Q: What is the target, and where is its site? These are the starting sequences.

Target: MERGSHWERVAGLPLRVESYELTGHDRDYGSFTRPSTVIHLRGAGEEGIGEDVVYDVLDQIAHRDGGPVHDFGGVSTLGEFSALVGELDLFPVAAPGMEASRHYRRWAFESAALDLALRQAGLPFHEAVGRDPQPLEFVCSTRLTTFDEEGGSSTEAIRKRLERYPGLEFKLDPENDWTPELIAEIAEIATVDSLDLKGFYKGTPVDVETDPELYRQVAEAFPGAYLEDPDVNDETRPLLEPIADRVTWDAPLHSLADITSLEWTPKAINSKPSRFGSLQELFAVYEHCAANGIAIYGGGQGEVEVGRGQIQYLASLFHAGTPNDTAPSGYNDPAVPPGLPTSPMAPVPSATGFRWG

Binder: MSLRKKQEKLIRKLLRKLGLKKEDVNSYMLKDGELAFSFKEIMELLKESGDEELEKEFFEIVSGDYSPYSISMIIGGYVTIDADEEDD

Predicted starting complex, target first:
Amino acid sequence: MERGSHWERVAGLPLRVESYELTGHDRDYGSFTRPSTVIHLRGAGEEGIGEDVVYDVLDQIAHRDGGPVHDFGGVSTLGEFSALVGELDLFPVAAPGMEASRHYRRWAFESAALDLALRQAGLPFHEAVGRDPQPLEFVCSTRLTTFDEEGGSSTEAIRKRLERYPGLEFKLDPENDWTPELIAEIAEIATVDSLDLKGFYKGTPVDVETDPELYRQVAEAFPGAYLEDPDVNDETRPLLEPIADRVTWDAPLHSLADITSLEWTPKAINSKPSRFGSLQELFAVYEHCAANGIAIYGGGQGEVEVGRGQIQYLASLFHAGTPNDTAPSGYNDPAVPPGLPTSPMAPVPSATGFRWG
Amino acid sequence: MSLRKKQEKLIRKLLRKLGLKKEDVNSYMLKDGELAFSFKEIMELLKESGDEELEKEFFEIVSGDYSPYSISMIIGGYVTIDADEEDD
Repeated sequence: MERGSHWERVAGLPLRVESYELTGHDRDYGSFTRPSTVIHLRGAGEEGIGEDVVYDVLDQIAHRDGGPVHDFGGVSTLGEFSALVGELDLFPVAAPGMEASRHYRRWAFESAALDLALRQAGLPFHEAVGRDPQPLEFVCSTRLTTFDEEGGSSTEAIRKRLERYPGLEFKLDPENDWTPELIAEIAEIATVDSLDLKGFYKGTPVDVETDPELYRQVAEAFPGAYLEDPDVNDETRPLLEPIADRVTWDAPLHSLADITSLEWTPKAINSKPSRFGSLQELFAVYEHCAANGIAIYGGGQGEVEVGRGQIQYLASLFHAGTPNDTAPSGYNDPAVPPGLPTSPMAPVPSATGFRWG
Repeated sequence: MSLRKKQEKLIRKLLRKLGLKKEDVNSYMLKDGELAFSFKEIMELLKESGDEELEKEFFEIVSGDYSPYSISMIIGGYVTIDADEEDD
């Protein structure tokens, strides 16, 4: 018997939420600090956790300082919890700095609620959705720009990682200083599975000015790579249309409707669960992509706590064999520590809940 | 001098140029006695200052640690100053 959608498999899970707490988990990167908040839902002697990946520090601090203000004592199921958080103002102190943050915070609550409901049921997530965890393929996402006193883009970050992890594959962010010589060197030494063209960052201090010749050069040098988030305009469209099957999207995708309204039907998309906000929307995206032959590769939102493992768990169940941008965080450490898991990563689901590792 | 100290001096210079005290800017006092400013707020103050050389200096310092991290993570983060030190 067909059990319906993935959402229908979990929406009826009993859920009791008696209280919750917020803990701050700021990570100092030297020149800046990344704020992060963990939501701890508690009920029936269990705890469910989710990570608020809102980037804006003012929104994060307002969340933590405001404390737990919502009462979830009236919900009986995960579905009721999800419906309630969809109606609540999750930014009661002030409107968020960007509208996408509303989805990020909703995801934190819903992932915590899923974790709690599963722990209360004594089930791991993969059993609840009827899937077996698979070895997770991942790539290392890194930038080659080293803007020190005399620097620019180089292969140093790639070579450093390959020295210790020679099978590592990459997602790279082309910059305007990438010369034909640099591009040729990268192509000689590394497997590049995707190129993030950063077409949605206009007006920021690290805006990559659209350069159609750069687009041509990297598309030709890395013919197997996805081209993520290009700036499509009168100059780049003639380059991109013939290879539209390689064009993928990350930043503009916040709902299933965003995917179905794309000018070109994609062959692949970047799934960042926090951008979709709710479990129901995320699963609708998964089901749409499966039904229409659209590949999914995963992405992260700078998780510093439980959130990284949760997106790895999702990838292991729904898109394990794609170039997922969900590497263990140590690959981003400039020191490149030894002993990191290699791709494909062996599944490490928790015995109960929505946890990984 | 550490990148942290270079940024702290630059922030104090920016505030002085704008005629602002640290109390005039949206910030948060951390438990360790440091005053946190969002990177987004600092960018807005840099634009208000009209000082292109100061803006370039700030981004060169931030970009030095930037390489492994996403732009959204950097822009959304924060920098600190020692709340107890006098402005010079």

A: The target is a bacterial protein containing a mandelate racemase/muconate lactonizing enzyme C-terminal domain. Its site for this 88-residue minibinder is mostly loops, flanked by helices and strands. All structures and binding effects here are computed, with no experimental test.

Q: Each candidate is compared with the parent, the best design so far. What do Ser67Val and Ser72Thr do in the binder?

A: Ser67 grazes target Arg143 and Thr145, while Ser72 rests on target Tyr55. The pair is predicted to be harmful and is dropped. Val67 only brushes target Pro334, and Thr72 keeps the tyrosine contact. Valine may suit this partly polar spot poorly, though its effect is not isolated.

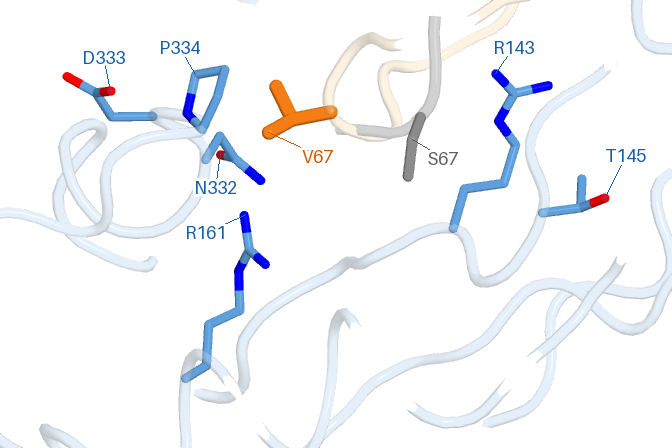
Ser67Val, with the old side chain gray, the new one orange, and target residues including Arg143, Thr145 and Pro334 blue. Each close-up shows one of several predicted models, with close polar atoms joined by dashes; the text follows the consensus of the predictions, so the two can differ.

Q: What about Asn26Phe with Lys47Asn?

A: Asn26, in a binder loop, lightly meets target Leu58, and Lys47 skims target Gly203. This candidate is far less likely to bind, by the model, so the parent stays. It has no reliable placement on the target, which those slight contacts do not explain.

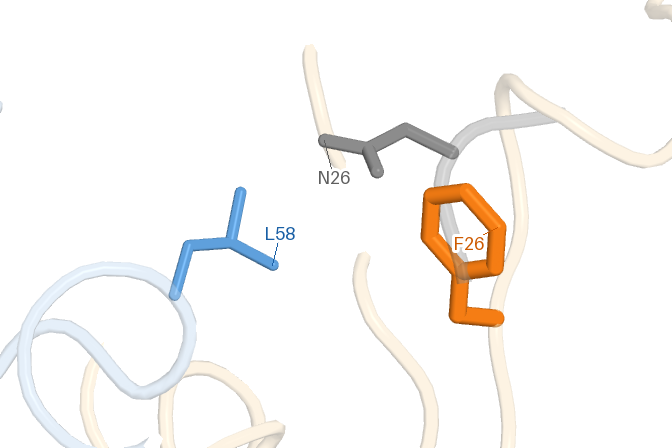
Asn26Phe laid onto the parent's pose, with target Leu58.

Q: And Ser38Asn with Phe39Glu?

A: Ser38 lies against target Leu58, while Phe39 has no consistent target partner. These substitutions are predicted to be very harmful and are discarded. No dependable bound arrangement emerges. Exchanging an aromatic ring for a charge might disturb the binder's own packing, but either change could be responsible.

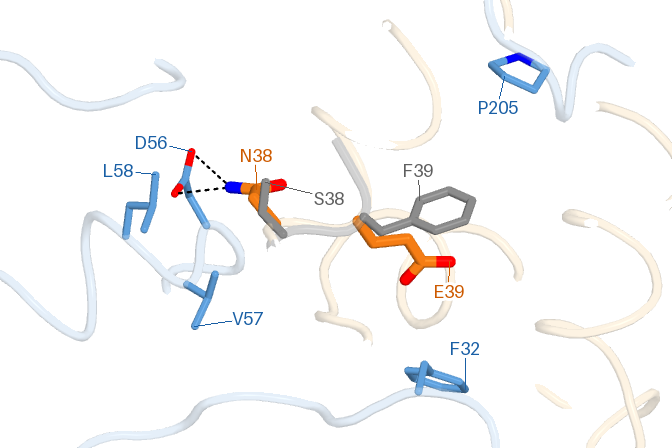
Ser38Asn and Phe39Glu, with target residues including Phe32, Val57 and Leu58.

Q: How do Tyr28Leu, Lys40Ser and Gly77Tyr fare?

A: Tyr28, on the binder's first strand, leans on target Ile61. Lys40 grazes target Asp56 and Gly97, and loop residue Gly77 skirts target Thr33, Pro35, Tyr55 and Val57. By the model, binding becomes much less likely, and the parent stands. The binder's position is now uncertain. Tyrosine may crowd the space around the former glycine, although the three effects cannot be separated.

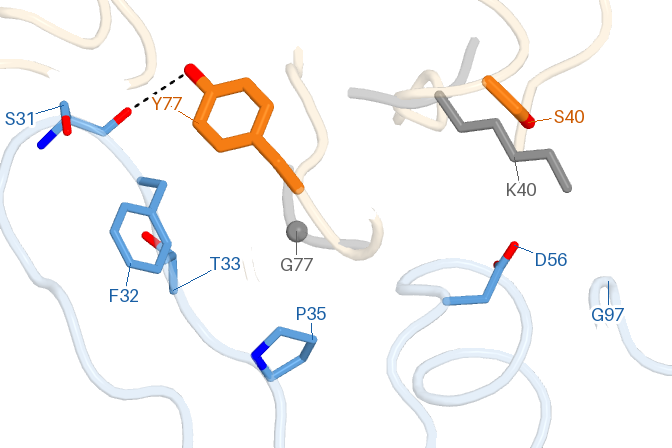
Gly77Tyr and Lys40Ser, with target residues including Thr33, Pro35, Asp56 and Gly97.

Q: What does Ile74Thr do alone?

A: Ile74, in the binder's fourth helix, sits against target Phe32. The substitution is predicted to be very harmful and is not kept. No convincing complex forms in the model. Threonine puts a hydroxyl where hydrocarbon meets an aromatic ring, suggesting that this position needs a nonpolar surface.

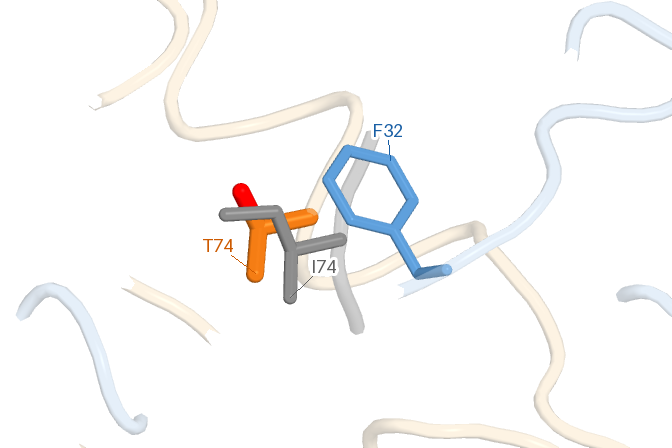
Ile74Thr, with target Phe32.

Q: What happens with Ser70Ala and Tyr78Phe?

A: Ser70 just reaches target Tyr55. Tyr78 lies across target Asp26, Thr33, Pro35 and Val57, hydrogen bonding to the aspartate and pairing backbones with the threonine. The candidate is less likely to bind, by the model, and is set aside.

Phe78 preserves the packing and backbone pairing, but lacks the hydroxyl and loses the Asp26 bond, a plausible cost. Ala70 meets target Phe32, while binder Pro68, Tyr69 and Ser72 lose packing, so the hydroxyl may not be the whole explanation.

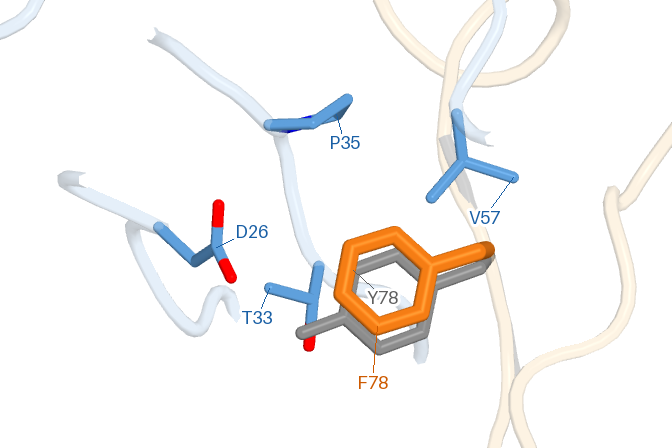
Tyr78Phe, with target Asp26, Thr33, Pro35 and Val57.

Q: And Pro68Ala?

A: Pro68, in the binder's third helix, rests against target Asn332. Alanine is predicted to be helpful, and this becomes the parent. Ala68 keeps the contact and adds a hydrogen bond from its backbone to Asn332. Binder Leu3, Asp65 and Tyr66 also gain packing against target Gly30, Phe32 and Phe147, respectively. Removing proline's ring frees a backbone NH and relaxes the local geometry, which probably allows the new bond.

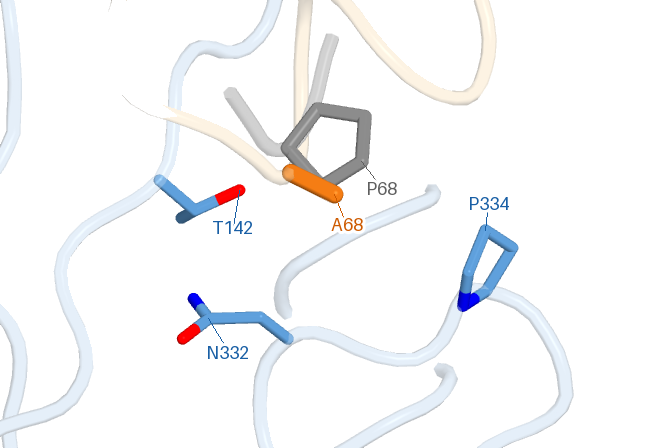
Pro68Ala, with target Thr142, Asn332 and Pro334.

Q: What comes of Leu3Phe, Arg4Met and Tyr66His?

A: Leu3 contacts target Gly30 and Ser31, Arg4 brushes that same glycine, and Tyr66 lies against target Arg143 and Phe147. Together the changes are predicted to be harmful, leaving the parent in place. Phe3 and Met4 make much the same contacts, but His66 only grazes target Arg143 and Pro334. Binder Val62 gains a backbone hydrogen bond to target Ser31, while binder Asp65 loses its hold on target Ser31 and Phe32. Reduced contact along the third helix may be the cost.

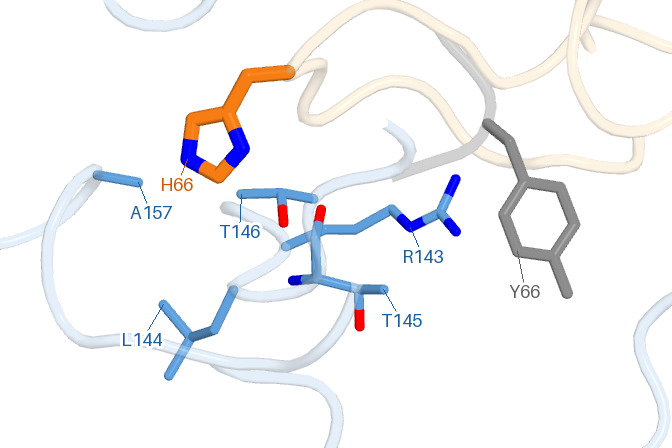
Tyr66His, with the old binder laid onto the new pose and target residues including Arg143, Thr145 and Thr146.

Q: How about Phe37Val with Ile75Leu?

A: Phe37 makes no lasting target contact, and Ile75 only skims target Pro205 and Val206. The model makes this candidate more likely to bind, so both substitutions carry forward. Val37 still has no steady partner, whereas Leu75 settles against Pro205. Binder Tyr28 gains contact with target Asp65, though binder Ala68 loses packing with target Asn332. Leucine's different branching may fit the nonpolar patch better, but Val37 could contribute through the fold.

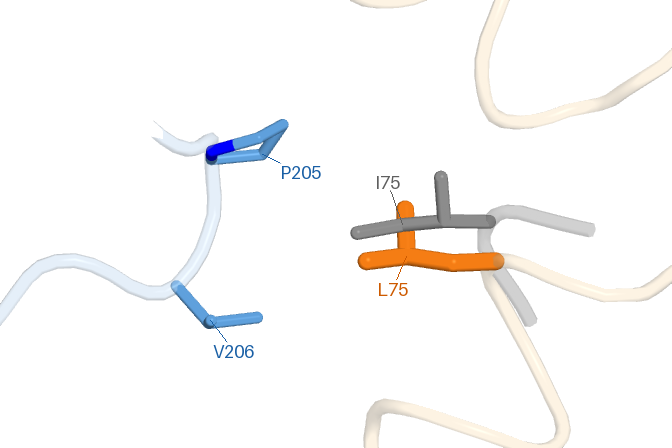
Ile75Leu, with target Pro205 and Val206.

Q: What do Ala68Tyr and Ile74Phe do?

A: Ala68 touches target Pro334 and bonds through its backbone to target Asn332, while Ile74 meets target Phe32. The pair is predicted to be harmful and is dropped. Both new rings retain those contacts, and Tyr68 also reaches target Ala157 and Arg161. However, binder Tyr66 and Tyr69 lose their backbone hydrogen bonds to target Arg143, and binder Arg4 loses its bond to target Gly30. The added bulk may shift the binder away from these polar partners.

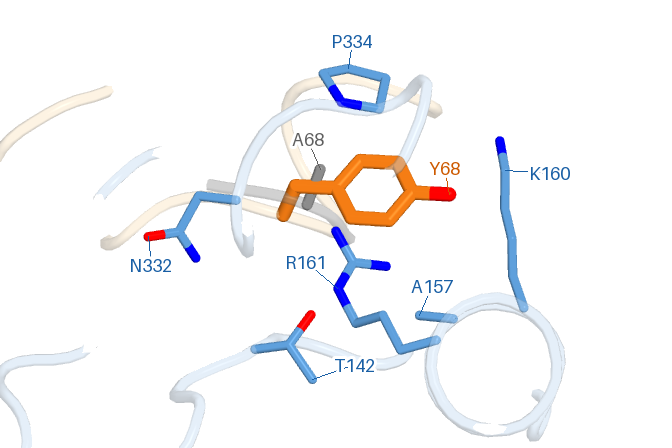
Ala68Tyr, with target residues including Ala157, Arg161, Asn332 and Pro334.

Q: And Arg4Lys, Ser67Gln and Gly76Ala?

A: Arg4 forms a salt bridge with target Asp28 and hydrogen bonds to target Gly30 and Thr33. Ser67 bonds through its backbone to target Thr142 and Arg143, as Gly76 does to target Arg34. Binding is more likely, by the model, and all three enter the parent.

Gln67 keeps the backbone pairing with Arg143, lies against it and target Thr146, and hydrogen bonds to the backbone of target Leu144 and Thr145. Ala76 nestles against target Arg34 and Tyr55, while Lys4 has no steady partner here. Glutamine's longer reach and alanine's methyl may outweigh the lost arginine contacts, though neither is tested alone.

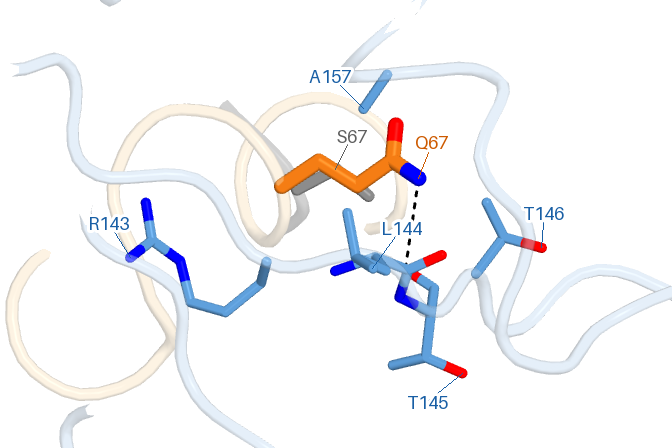
Ser67Gln, with target residues including Arg143, Leu144, Thr145 and Thr146.

Q: What about Ser63Asp with Ile74Ala?

A: Ser63 touches target Thr146 and hydrogen bonds to the backbone of target Phe147. Ile74 still meets target Phe32. This candidate is less likely to bind, by the model, and is not retained. Asp63 keeps serine's contacts and adds packing with Phe147, but sits near the like charge of target Asp148. Ala74 still reaches Phe32, while binder Leu3 and Ser38 lose packing. Charge repulsion and a smaller nonpolar side chain are both plausible causes.

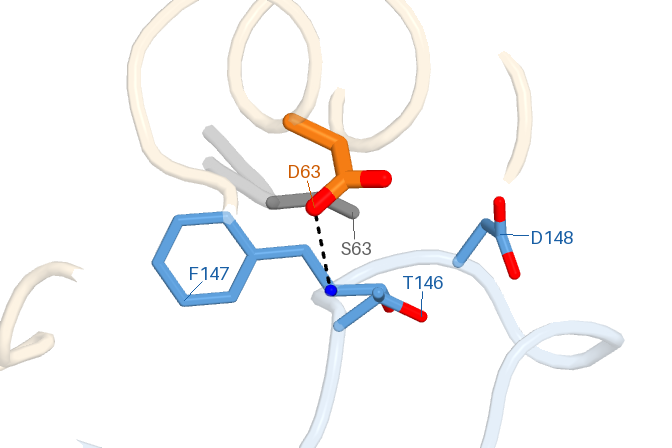
Ser63Asp, with target Thr146, Phe147 and Asp148.

Q: How do Tyr66Ile and Ser70Gly fare?

A: Tyr66 lies against target Arg143, Thr145 and Phe147, with hydrogen bonds to target Glu175 and, through its backbone, Arg143. Ser70 rests on that arginine too. The pair is predicted to be helpful and is kept. Ile66 retains only the Phe147 contact, and Gly70 merely brushes Arg143. Binder Gln67 gains a backbone bond to target Thr142 and contact with target Ala157, while binder Leu3, Ala68 and Tyr69 lose some contacts. Smaller residues may let this segment settle differently, but the contacts do not clearly explain the gain.

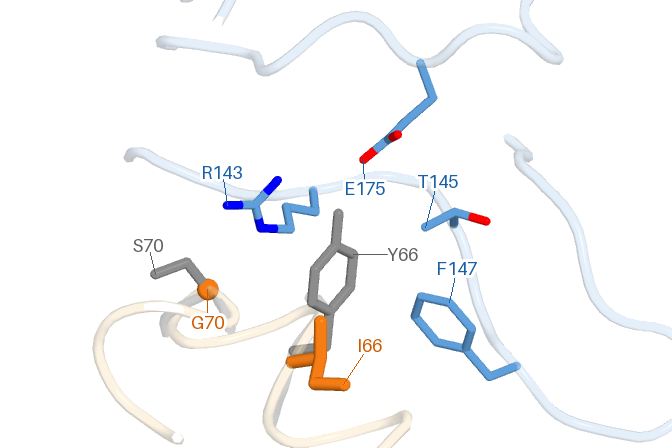
Tyr66Ile and Ser70Gly, with target Arg143, Thr145, Phe147 and Glu175.

Q: Which design is best overall?

A: The one carrying Arg4Lys, Phe37Val, Tyr66Ile, Ser67Gln, Pro68Ala, Ser70Gly, Ile75Leu and Gly76Ala. By the model, it is far more likely to bind than the start, and its interface is confidently predicted.

Its sequence: MSLKKKQEKLIRKLLRKLGLKKEDVNSYMLKDGELAVSFKEIMELLKESGDEELEKEFFEIVSGDIQAYGISMILAGYVTIDADEEDD

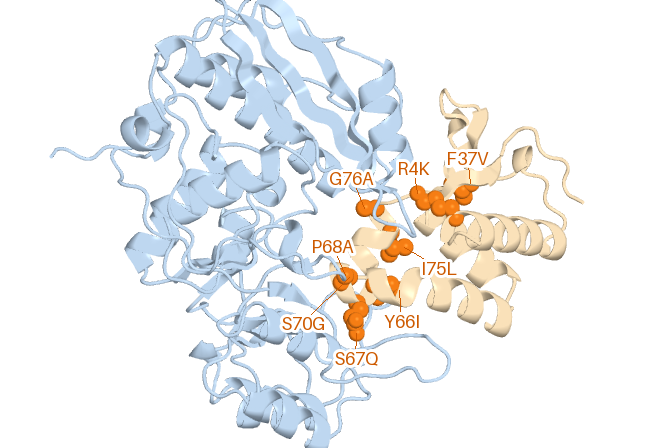
The whole final complex, with the target pale blue, the binder pale orange and side chains that differ from the start as orange spheres.

Q: So what does this target want from a binder?

A: The predictions favor a nonpolar face on the binder's fourth helix: Met73 and Ile74 against target Phe32, Ile71 and Leu75 against target Pro205, and a small Ala76 beside target Arg34 and Tyr55. Ile74 has the clearest support.

They also favor hydrogen bonds involving backbone. Binder position 68 prefers alanine to proline beside target Asn332, and a long, polar Gln67 follows the target's Arg143 loop. Nearby, nonpolar Ile66 and neutral Ser63 meet target Phe147. Binder Tyr78 supplies a ring for packing and a hydroxyl for target Asp26, and in the final model binder Lys4 forms a salt bridge with target Asp28.

The predictions argue most directly against polar threonine at binder position 74. More tentatively, since these changes come in combinations, they disfavor resizing that isoleucine, bulky rings at binder positions 68 and 77, removing the Tyr78 hydroxyl, and placing a negative charge beside target Asp148.